Biochemist: The target is an XRE family transcriptional regulator from Alphaproteobacteria: MIPSQCIAARELLRLSQEQLADMADLSISTIDDFEQGRPVPDCLVATIQVALEAAGVEFIPESGGRPGVHLMKHR

The starting antibody Fv, with heavy (HC) and light (LC) chains each numbered sequentially, is: VH: EVQLQQSGAELVRPGSSVKISCKGSGYTSTSNTMNWVKQRPGQGLEWIGQINPAHGYANYNGKFKGKATLTADKSSSTAYMQLSSLTSEDSAVYFCASKNINLGRGLHFWGQGTSVTVSS VL: DIVLTQSPASLTVSLGQRATISCRASESLLDGDVIDLHWYQQKPGQPPKLLIYRASNLASGIPARFSGSGSRTDFTLTINPVEADDVATYYCQQTKDDIKTFGGGTKLEIK

Predicted starting complex, target first:
């Protein structure tokens, strides 16, 4: 997951950085640092990604293209 | 109603390890991150770390890295803390605690505490 | 790590009086638009109980005689009026950093 995917995922879920921080149990500053491209430990990036995936986001790496995100269908 | 039930008191020898559990029930929220807090007799509270069972990643106070290991079993709603290489400094009451997502990041739900006594 | 310094270490007040407990942080606890400072009460043999979350919000079931105030680094828990049931130790906690920390505690006694 890259910063632009995190921003896009939050927008798809209609979440503020505060709400994502609460879901991931991280500081708001950690979310903002990652989204601004500042260094964040890989384990914390993984924590954010899994929180977003648990909320229904699928991260799509495109072969040779731009990475994307979308919502998974509701069951 | 959310309830956190911890395993019973432990009397252990120096140099050994102990694993204590915290079982959650009654959750109505998607957050089940479990925090662990140490309190030595007559002393203040120390945050050890937290684990989110949804992804299994733990975050530790640096003081407890190498001392405490946090794990979780999502299917049983149970979090665990293992303490290794026990010394008298590890004799304390250990609490598990979790937030209520509607009350910010404060720890609203607390277990009853597990007493660990390291005896020579 | 963010250090929280509570003062006083112990406090003795008369019933019906105001008690004021201070918590000072080594850096600002502002995290986005919120202040990540919480207050707990702990009676002997019991786990801590959340009183105030995010500096000034009263937790569910806590009497209105408890209040919190402060900004960025300087925070106050106020108990007014003090009742006999308030004999306990009070802790502040910050959750602004990913490494959470507690203050050293303030013991409240009634004369």
């Amino acid at each position: 997951m890259i910063p632009s995917q995190c921003i896009a995922a939050r927008e798809l879920l209609r979440l503020s950085q505060e709400q994502l921080a609460d879901m991931a149990d991280l500081s708001i500053s950690t979310i903002d640092d990652f989204e601004q491209g500042r260094p964040v430990p890989d384990c914390l990036v993984a924590t954010i990604q899994v929180a977003l995936e648990a909320a229904g986001v699928e991260f799509i790496p495109e072969s040779g293209g731009r990475p994307g995100v979308h919502l998974m269908k509701h069951r | 109603e959310v309830q956190l039930q911890q395993s019973g008191a432990e009397l252990v020898r120096p140099g050994s390890s102990v694993k204590i559990s915290c079982k959650g029930s009654g959750y109505t929220s998607t957050s089940n991150t479990m925090n662990w807090v140490k309190q030595r007799p007559g002393q203040g509270l120390e945050w050890i770390g937290q684990i989110n069972p949804a992804h299994g990643y733990a975050n530790y106070n640096g003081k407890f890295k190498g001392k405490a290991t946090l794990t979780a079993d999502k299917s049983s709603s149970t979090a665990y803390m293992q303490l290794s290489s026990l010394t008298s400094e590890d004799s304390a009451v250990y609490f598990c605690a979790s937030k209520n997502i509607n009350l910010g990041r404060g720890l609203h739900f607390w277990g009853q505490g597990t007493s660990v006594t390291v005896s020579s | 790590d963010i250090v929280l310094t509570q003062s006083p270490a112990s406090l003795t007040v008369s019933l019906g009086q105001r008690a004021t407990i201070s918590c000072r942080a080594s850096e600002s606890l502002l995290d986005g638009d919120v202040i990540d400072l919480h207050w707990y009460q702990q009676k002997p043999g019991q786990p801590p109980k959340l009183l105030i979350y995010r500096a000034s919000n009263l937790a569910s079931g806590i009497p209105a005689r408890f209040s919190g105030s402060g900004s960025r680094t300087d925070f106050t828990l106020t108990i007014n009026p003090v009742e006999a049931d308030d004999v306990a130790t009070y802790y502040c906690q910050q959750t602004k950093d990913d490494i959470k920390t507690f203050g050293g505690g303030t013991k409240l006694e009634i004369k």

Structural biologist: Every structure and effect here is predicted, and none is measured.

Biochemist: Is the HC Ile101Pro mutant a stronger binder?

Structural biologist: No, it's predicted to bind about as well. Neither residue makes a lasting contact with the target from this spot in CDR-H3, and the starting design stays.

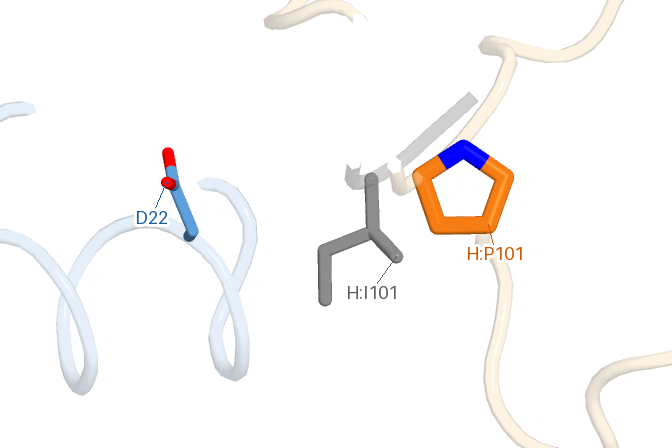
HC Ile101Pro near target Asp22, with the old side chain gray, the new one orange and the target blue. Here and below, any dashes link polar atoms that lie close in one sampled model; the text counts only contacts that most of the models share.

Biochemist: Tell me plainly whether HC His55Gly helps or harms binding.

Structural biologist: It helps greatly in the prediction, giving the best design so far. The CDR-H2 histidine rests against the target's helical Thr47 and Val50, whereas glycine only grazes Val50. However, HC Tyr57 now reaches target Val50, HC Asn59 meets Leu44, and HC Lys99 settles against Asp22. Removing the ring may let the antibody seat better.

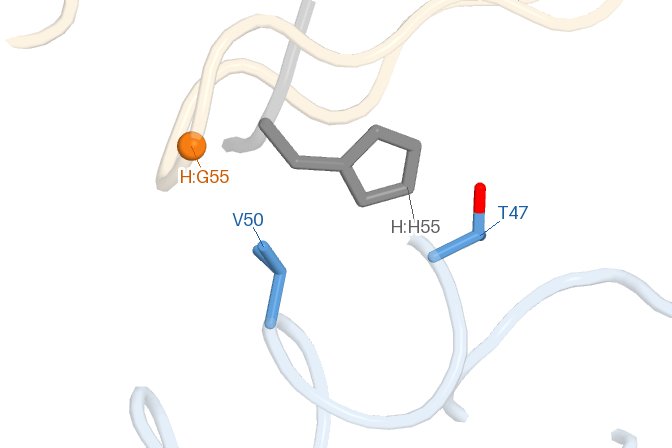
HC His55Gly with target Thr47 and Val50.

Biochemist: Suppose I introduce HC Ile101His + LC Asp31Tyr + LC Asp98Glu. What happens to binding?

Structural biologist: Predicted binding stays put, so none is kept. LC Tyr31 trades aspartate's hydrogen bonds with target Ile28 and Ser29 for one with target Asp32. The longer LC Glu98 preserves the bonds to target Ser27 and Thr30 and reaches Leu44, while HC His101 remains peripheral. Gains and losses may cancel.

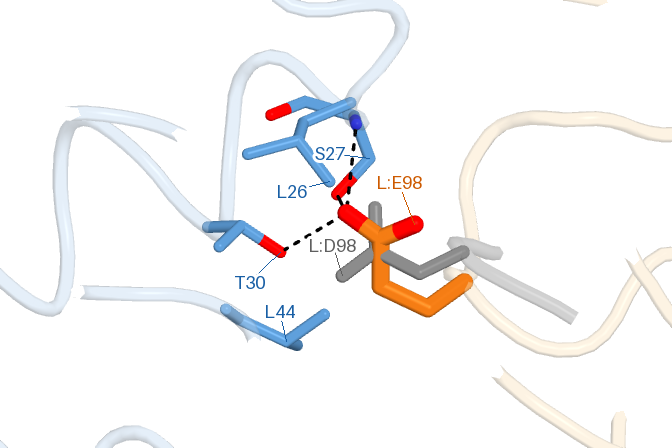
LC Asp98Glu with target Leu26, Ser27, Thr30 and Leu44.

Biochemist: What happens to binding with HC Thr33Tyr + HC Lys99Val + LC Lys96Ser?

Structural biologist: It's expected to fall sharply. Valine loses lysine's salt bridge and backbone hydrogen bond to target Asp22. Tyrosine adds bonds to the target backbone at Met23 and Ala24, but may be too bulky where threonine lay against Asp25. LC position 96 skims target Ser27 either way. No single replacement can be blamed.

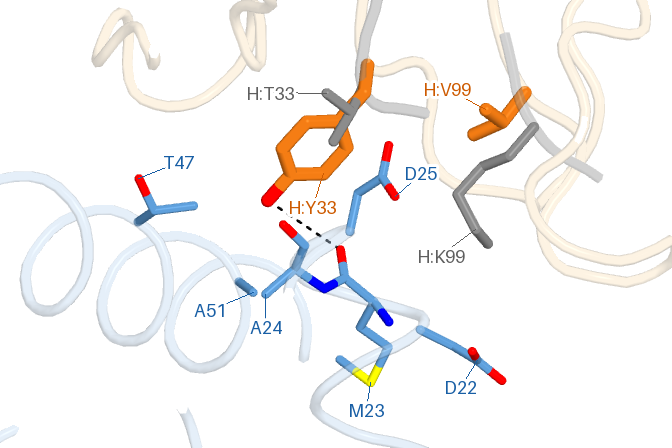
HC Thr33Tyr + HC Lys99Val with target Asp22, Met23, Ala24 and Asp25.

Biochemist: Is HC Asn59Ala + HC Gly104Gln + LC Lys100Arg a stronger binder?

Structural biologist: No, it's predicted to be far weaker, with no reliable bound arrangement. Beforehand, HC Asn59 touches target Leu44, HC Gly104 lies near Asp22, and LC Lys100 forms a salt bridge with Asp25. Larger residues might crowd those aspartates, but that is conjecture.

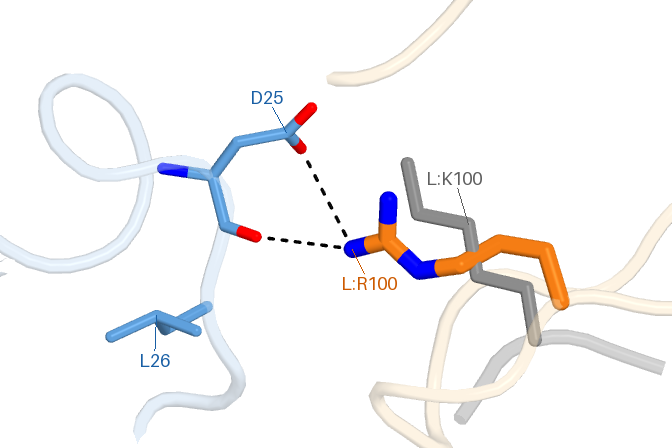
LC Lys100Arg with target Asp25 and Leu26.

Biochemist: Does HC Ser29Tyr help or harm?

Structural biologist: It harms predicted binding. Neither residue engages the target steadily, yet HC Lys99 and HC Asn102 lose contacts with target Asp22, and HC Arg105 loses packing against Asp25. The effect is presumably indirect.

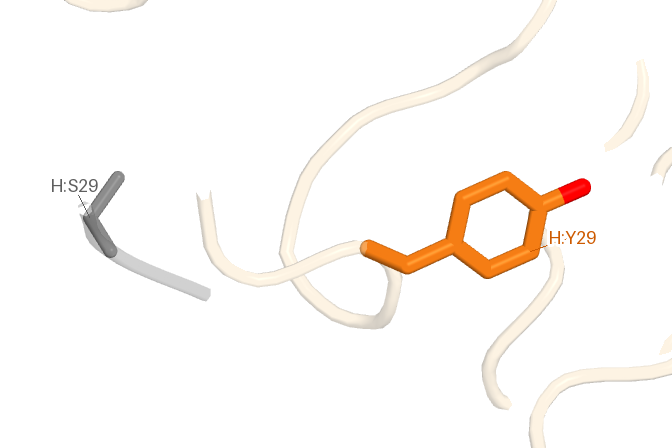
HC Ser29Tyr, with the old binder laid onto the new pose and no target residue close enough to draw.

Biochemist: If I introduce HC Asn102Ser, what happens?

Structural biologist: Computed binding decreases. This CDR-H3 position loses its backbone hydrogen bond to target Asp22, and HC Lys99 loses its salt bridge there, although LC Arg54 gains one. Serine has the same backbone atoms, so I suspect the loop shifts.

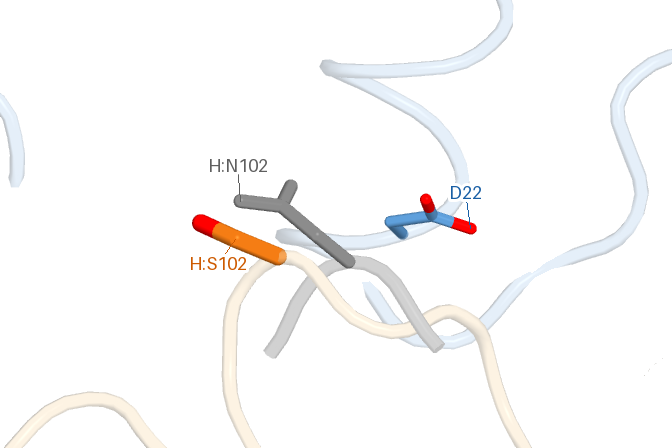
HC Asn102Ser with target Asp22.

Biochemist: What happens to binding in the HC Ser29Tyr + HC Tyr57Ile + HC Lys99Ile mutant?

Structural biologist: It's predicted to go up, and all three join the best design so far. HC Ile57 keeps tyrosine's contact with target Ala46 but lets go of Val50. HC Ile99 stays against target Asp25 and gives up the Asp22 salt bridge, which LC Arg54 takes over, perhaps making lysine dispensable. HC Tyr29 still has no steady contact and was unfavorable alone, so the gain probably involves the other replacements.

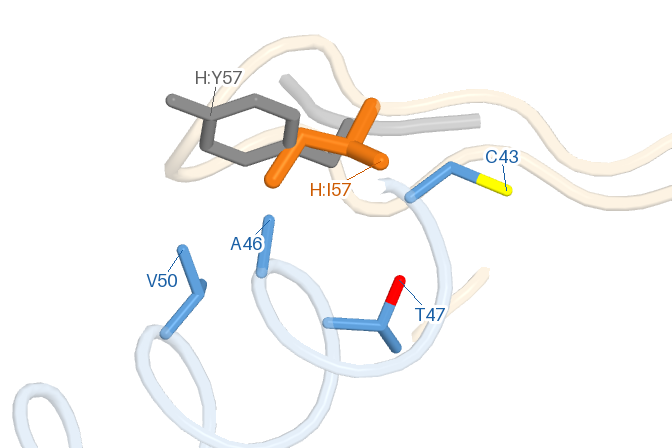
HC Tyr57Ile with target Cys43, Ala46, Thr47 and Val50.

Biochemist: Does HC Gly55Asp + HC Ile99Pro + HC Arg105Gly bind more strongly?

Structural biologist: No, modelled binding is far weaker, and no convincing complex emerges. HC Arg105 normally pairs with target Asp25 and hydrogen-bonds to the backbone of Asp25 and Leu26, and glycine has no side chain for that work. Proline may also distort CDR-H3, while aspartate puts a charge near the target's nonpolar Val50. These effects can't be separated.

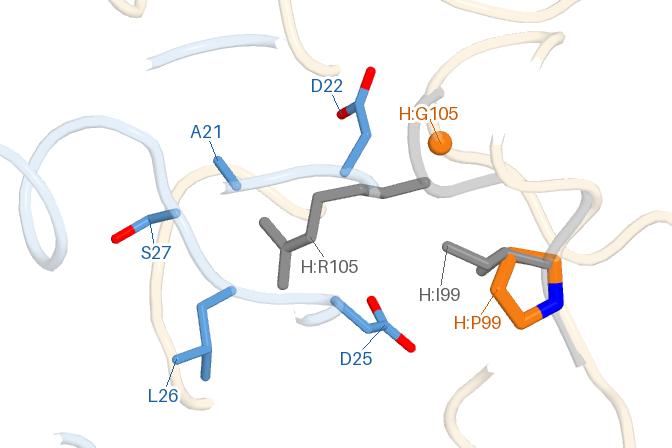
HC Arg105Gly + HC Ile99Pro laid onto the earlier pose, with target Asp22, Asp25 and Leu26.

Biochemist: Tell me whether HC Ser31Ala helps or harms.

Structural biologist: Neither, really, by the prediction, so serine stays. Both residues just brush target Met23, suggesting that the hydroxyl contributes little.

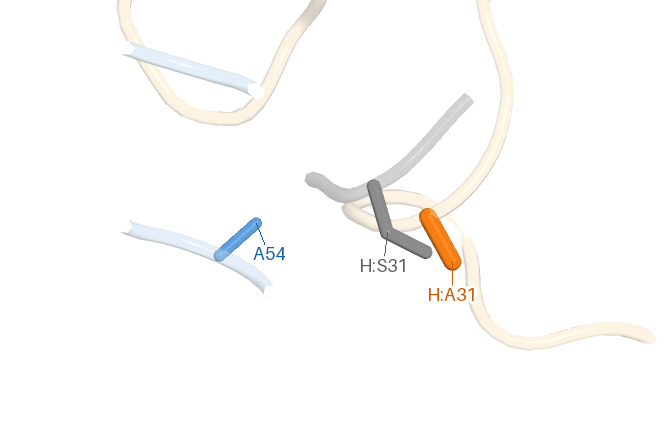
HC Ser31Ala with target Ala54.

Biochemist: Say I introduce HC Gln50Glu + HC Ile99Leu + HC Gly104Lys. What does binding do?

Structural biologist: Predicted binding drops steeply, leaving the antibody's placement uncertain. HC Gln50 hydrogen-bonds to the backbone of target Asp25, whereas charged glutamate cannot donate such a bond and may repel the aspartate. Leucine also changes the shape beside Asp25, and lysine adds bulk near target Asp22, so the cause remains open.

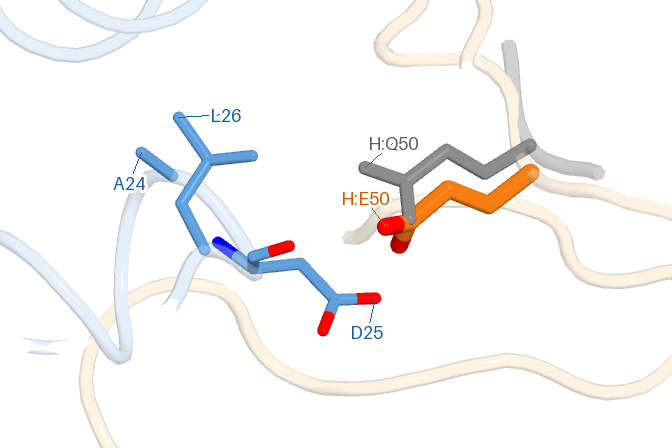
HC Gln50Glu laid onto the earlier pose, with target Ala24, Asp25 and Leu26.

Biochemist: What happens in the HC Thr30Ser mutant?

Structural biologist: Binding is expected to stay put, and threonine is retained. Its glancing contact with target Ala54 fades with serine, apparently at little cost.

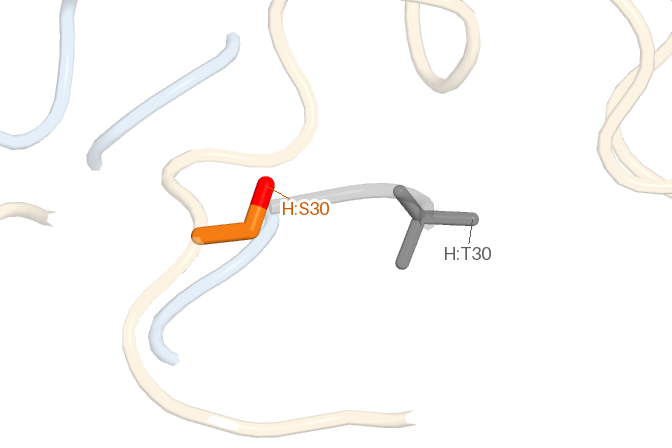
HC Thr30Ser, with the old binder laid onto the new pose and no target residue within drawing range.

Biochemist: Is HC Ser31Leu + HC Asn35Thr + HC Gln50Asp a stronger binder?

Structural biologist: No, it's computed to be far weaker, without a trustworthy pose. HC Asn35 and HC Gln50 both hydrogen-bond to target Asp25. Replacing both, and again putting an acid at HC position 50, plausibly disrupts that network, though leucine near target Met23 could contribute.

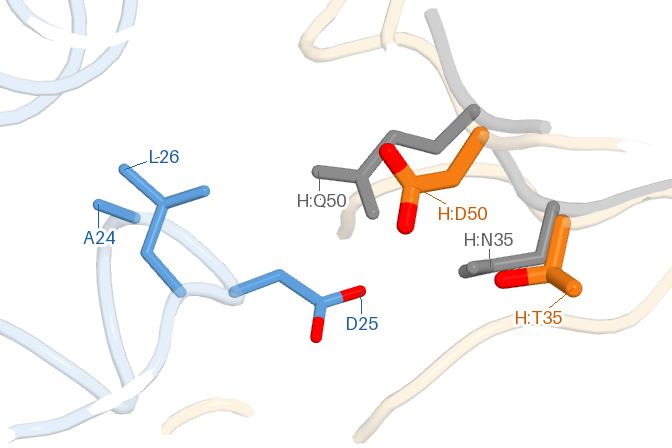
HC Gln50Asp + HC Asn35Thr laid onto the earlier pose, with target Ala24, Asp25 and Leu26.

Biochemist: Does HC Asn52Leu + HC Ala58Thr + HC Ile101Pro help or harm?

Structural biologist: Neither, in the prediction, so none is adopted. Leucine extends asparagine's contact with target Val50 to Thr47 and Ala51, and threonine just reaches Cys43. Proline loosens isoleucine's contact with target Met23, which may offset the added packing.

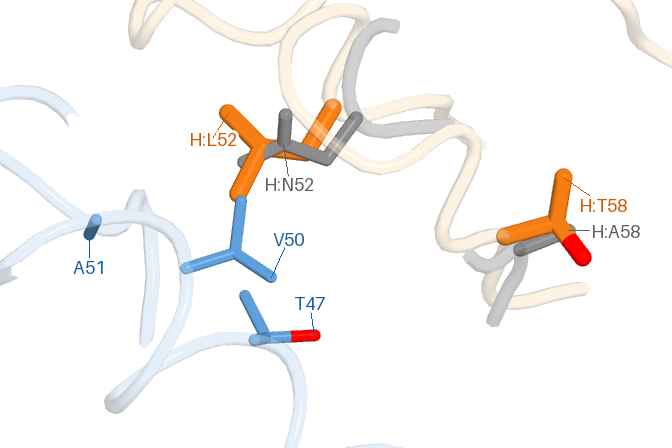
HC Asn52Leu + HC Ala58Thr with target Thr47, Val50 and Ala51.

Biochemist: Suppose I introduce HC Asn52Gln + HC Pro53Val + HC Asn59Ile. What happens to binding?

Structural biologist: Predicted binding increases, making this the best design so far. The longer glutamine keeps the contact with target Val50 and hydrogen-bonds to Thr47's backbone. Isoleucine gives up asparagine's bond to Thr47 but offers target Leu44 a nonpolar partner. HC position 53 has no steady contact before or after, though valine could reshape the loop. The credit belongs to the set.

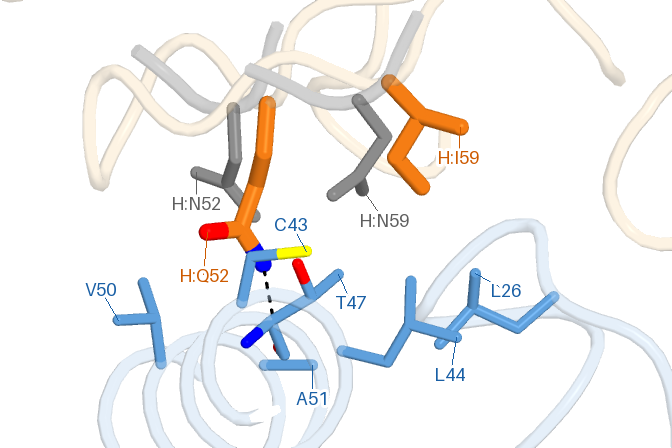
HC Asn52Gln + HC Asn59Ile with target Leu44, Thr47 and Val50.

Biochemist: Which design is best overall?

Structural biologist: That one, with a confidently modelled interface and far better predicted binding than the start. Its LC is unchanged, and its HC carries Ser29Tyr + Asn52Gln + Pro53Val + His55Gly + Tyr57Ile + Asn59Ile + Lys99Ile.

Its sequence is: VH: EVQLQQSGAELVRPGSSVKISCKGSGYTYTSNTMNWVKQRPGQGLEWIGQIQVAGGIAIYNGKFKGKATLTADKSSSTAYMQLSSLTSEDSAVYFCASININLGRGLHFWGQGTSVTVSS VL: DIVLTQSPASLTVSLGQRATISCRASESLLDGDVIDLHWYQQKPGQPPKLLIYRASNLASGIPARFSGSGSRTDFTLTINPVEADDVATYYCQQTKDDIKTFGGGTKLEIK

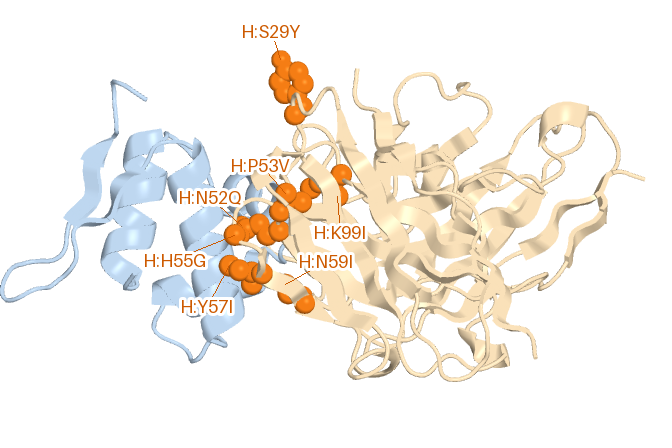
The whole final complex, with the target pale blue, the binder pale orange and side chains that differ from the start as orange spheres.

Biochemist: So what does this target want from a binder?

Structural biologist: The predictions favor hydrogen-bond donors and positive charges around its acidic patch. Target Asp25 is held by HC Asn35, HC Gln50, HC Arg105 and LC Lys100, with HC Thr33 and HC Ile99 alongside, while LC Arg54 pairs with target Glu18 and Asp22. The target stretch from Ser27 to Thr30 suits acceptors such as LC Asp31 and LC Asp98.

Against the target helix bearing Leu44, Thr47 and Val50, they favor glycine at HC 55, the only gain traced to a single replacement. Glutamine at HC 52 and isoleucines at HC 57 and 59 do well within combinations.

They argue against HC Asn102Ser and, less certainly because other replacements came along, against an acid at HC 50, a bulky ring at HC 33 or removing HC Arg105.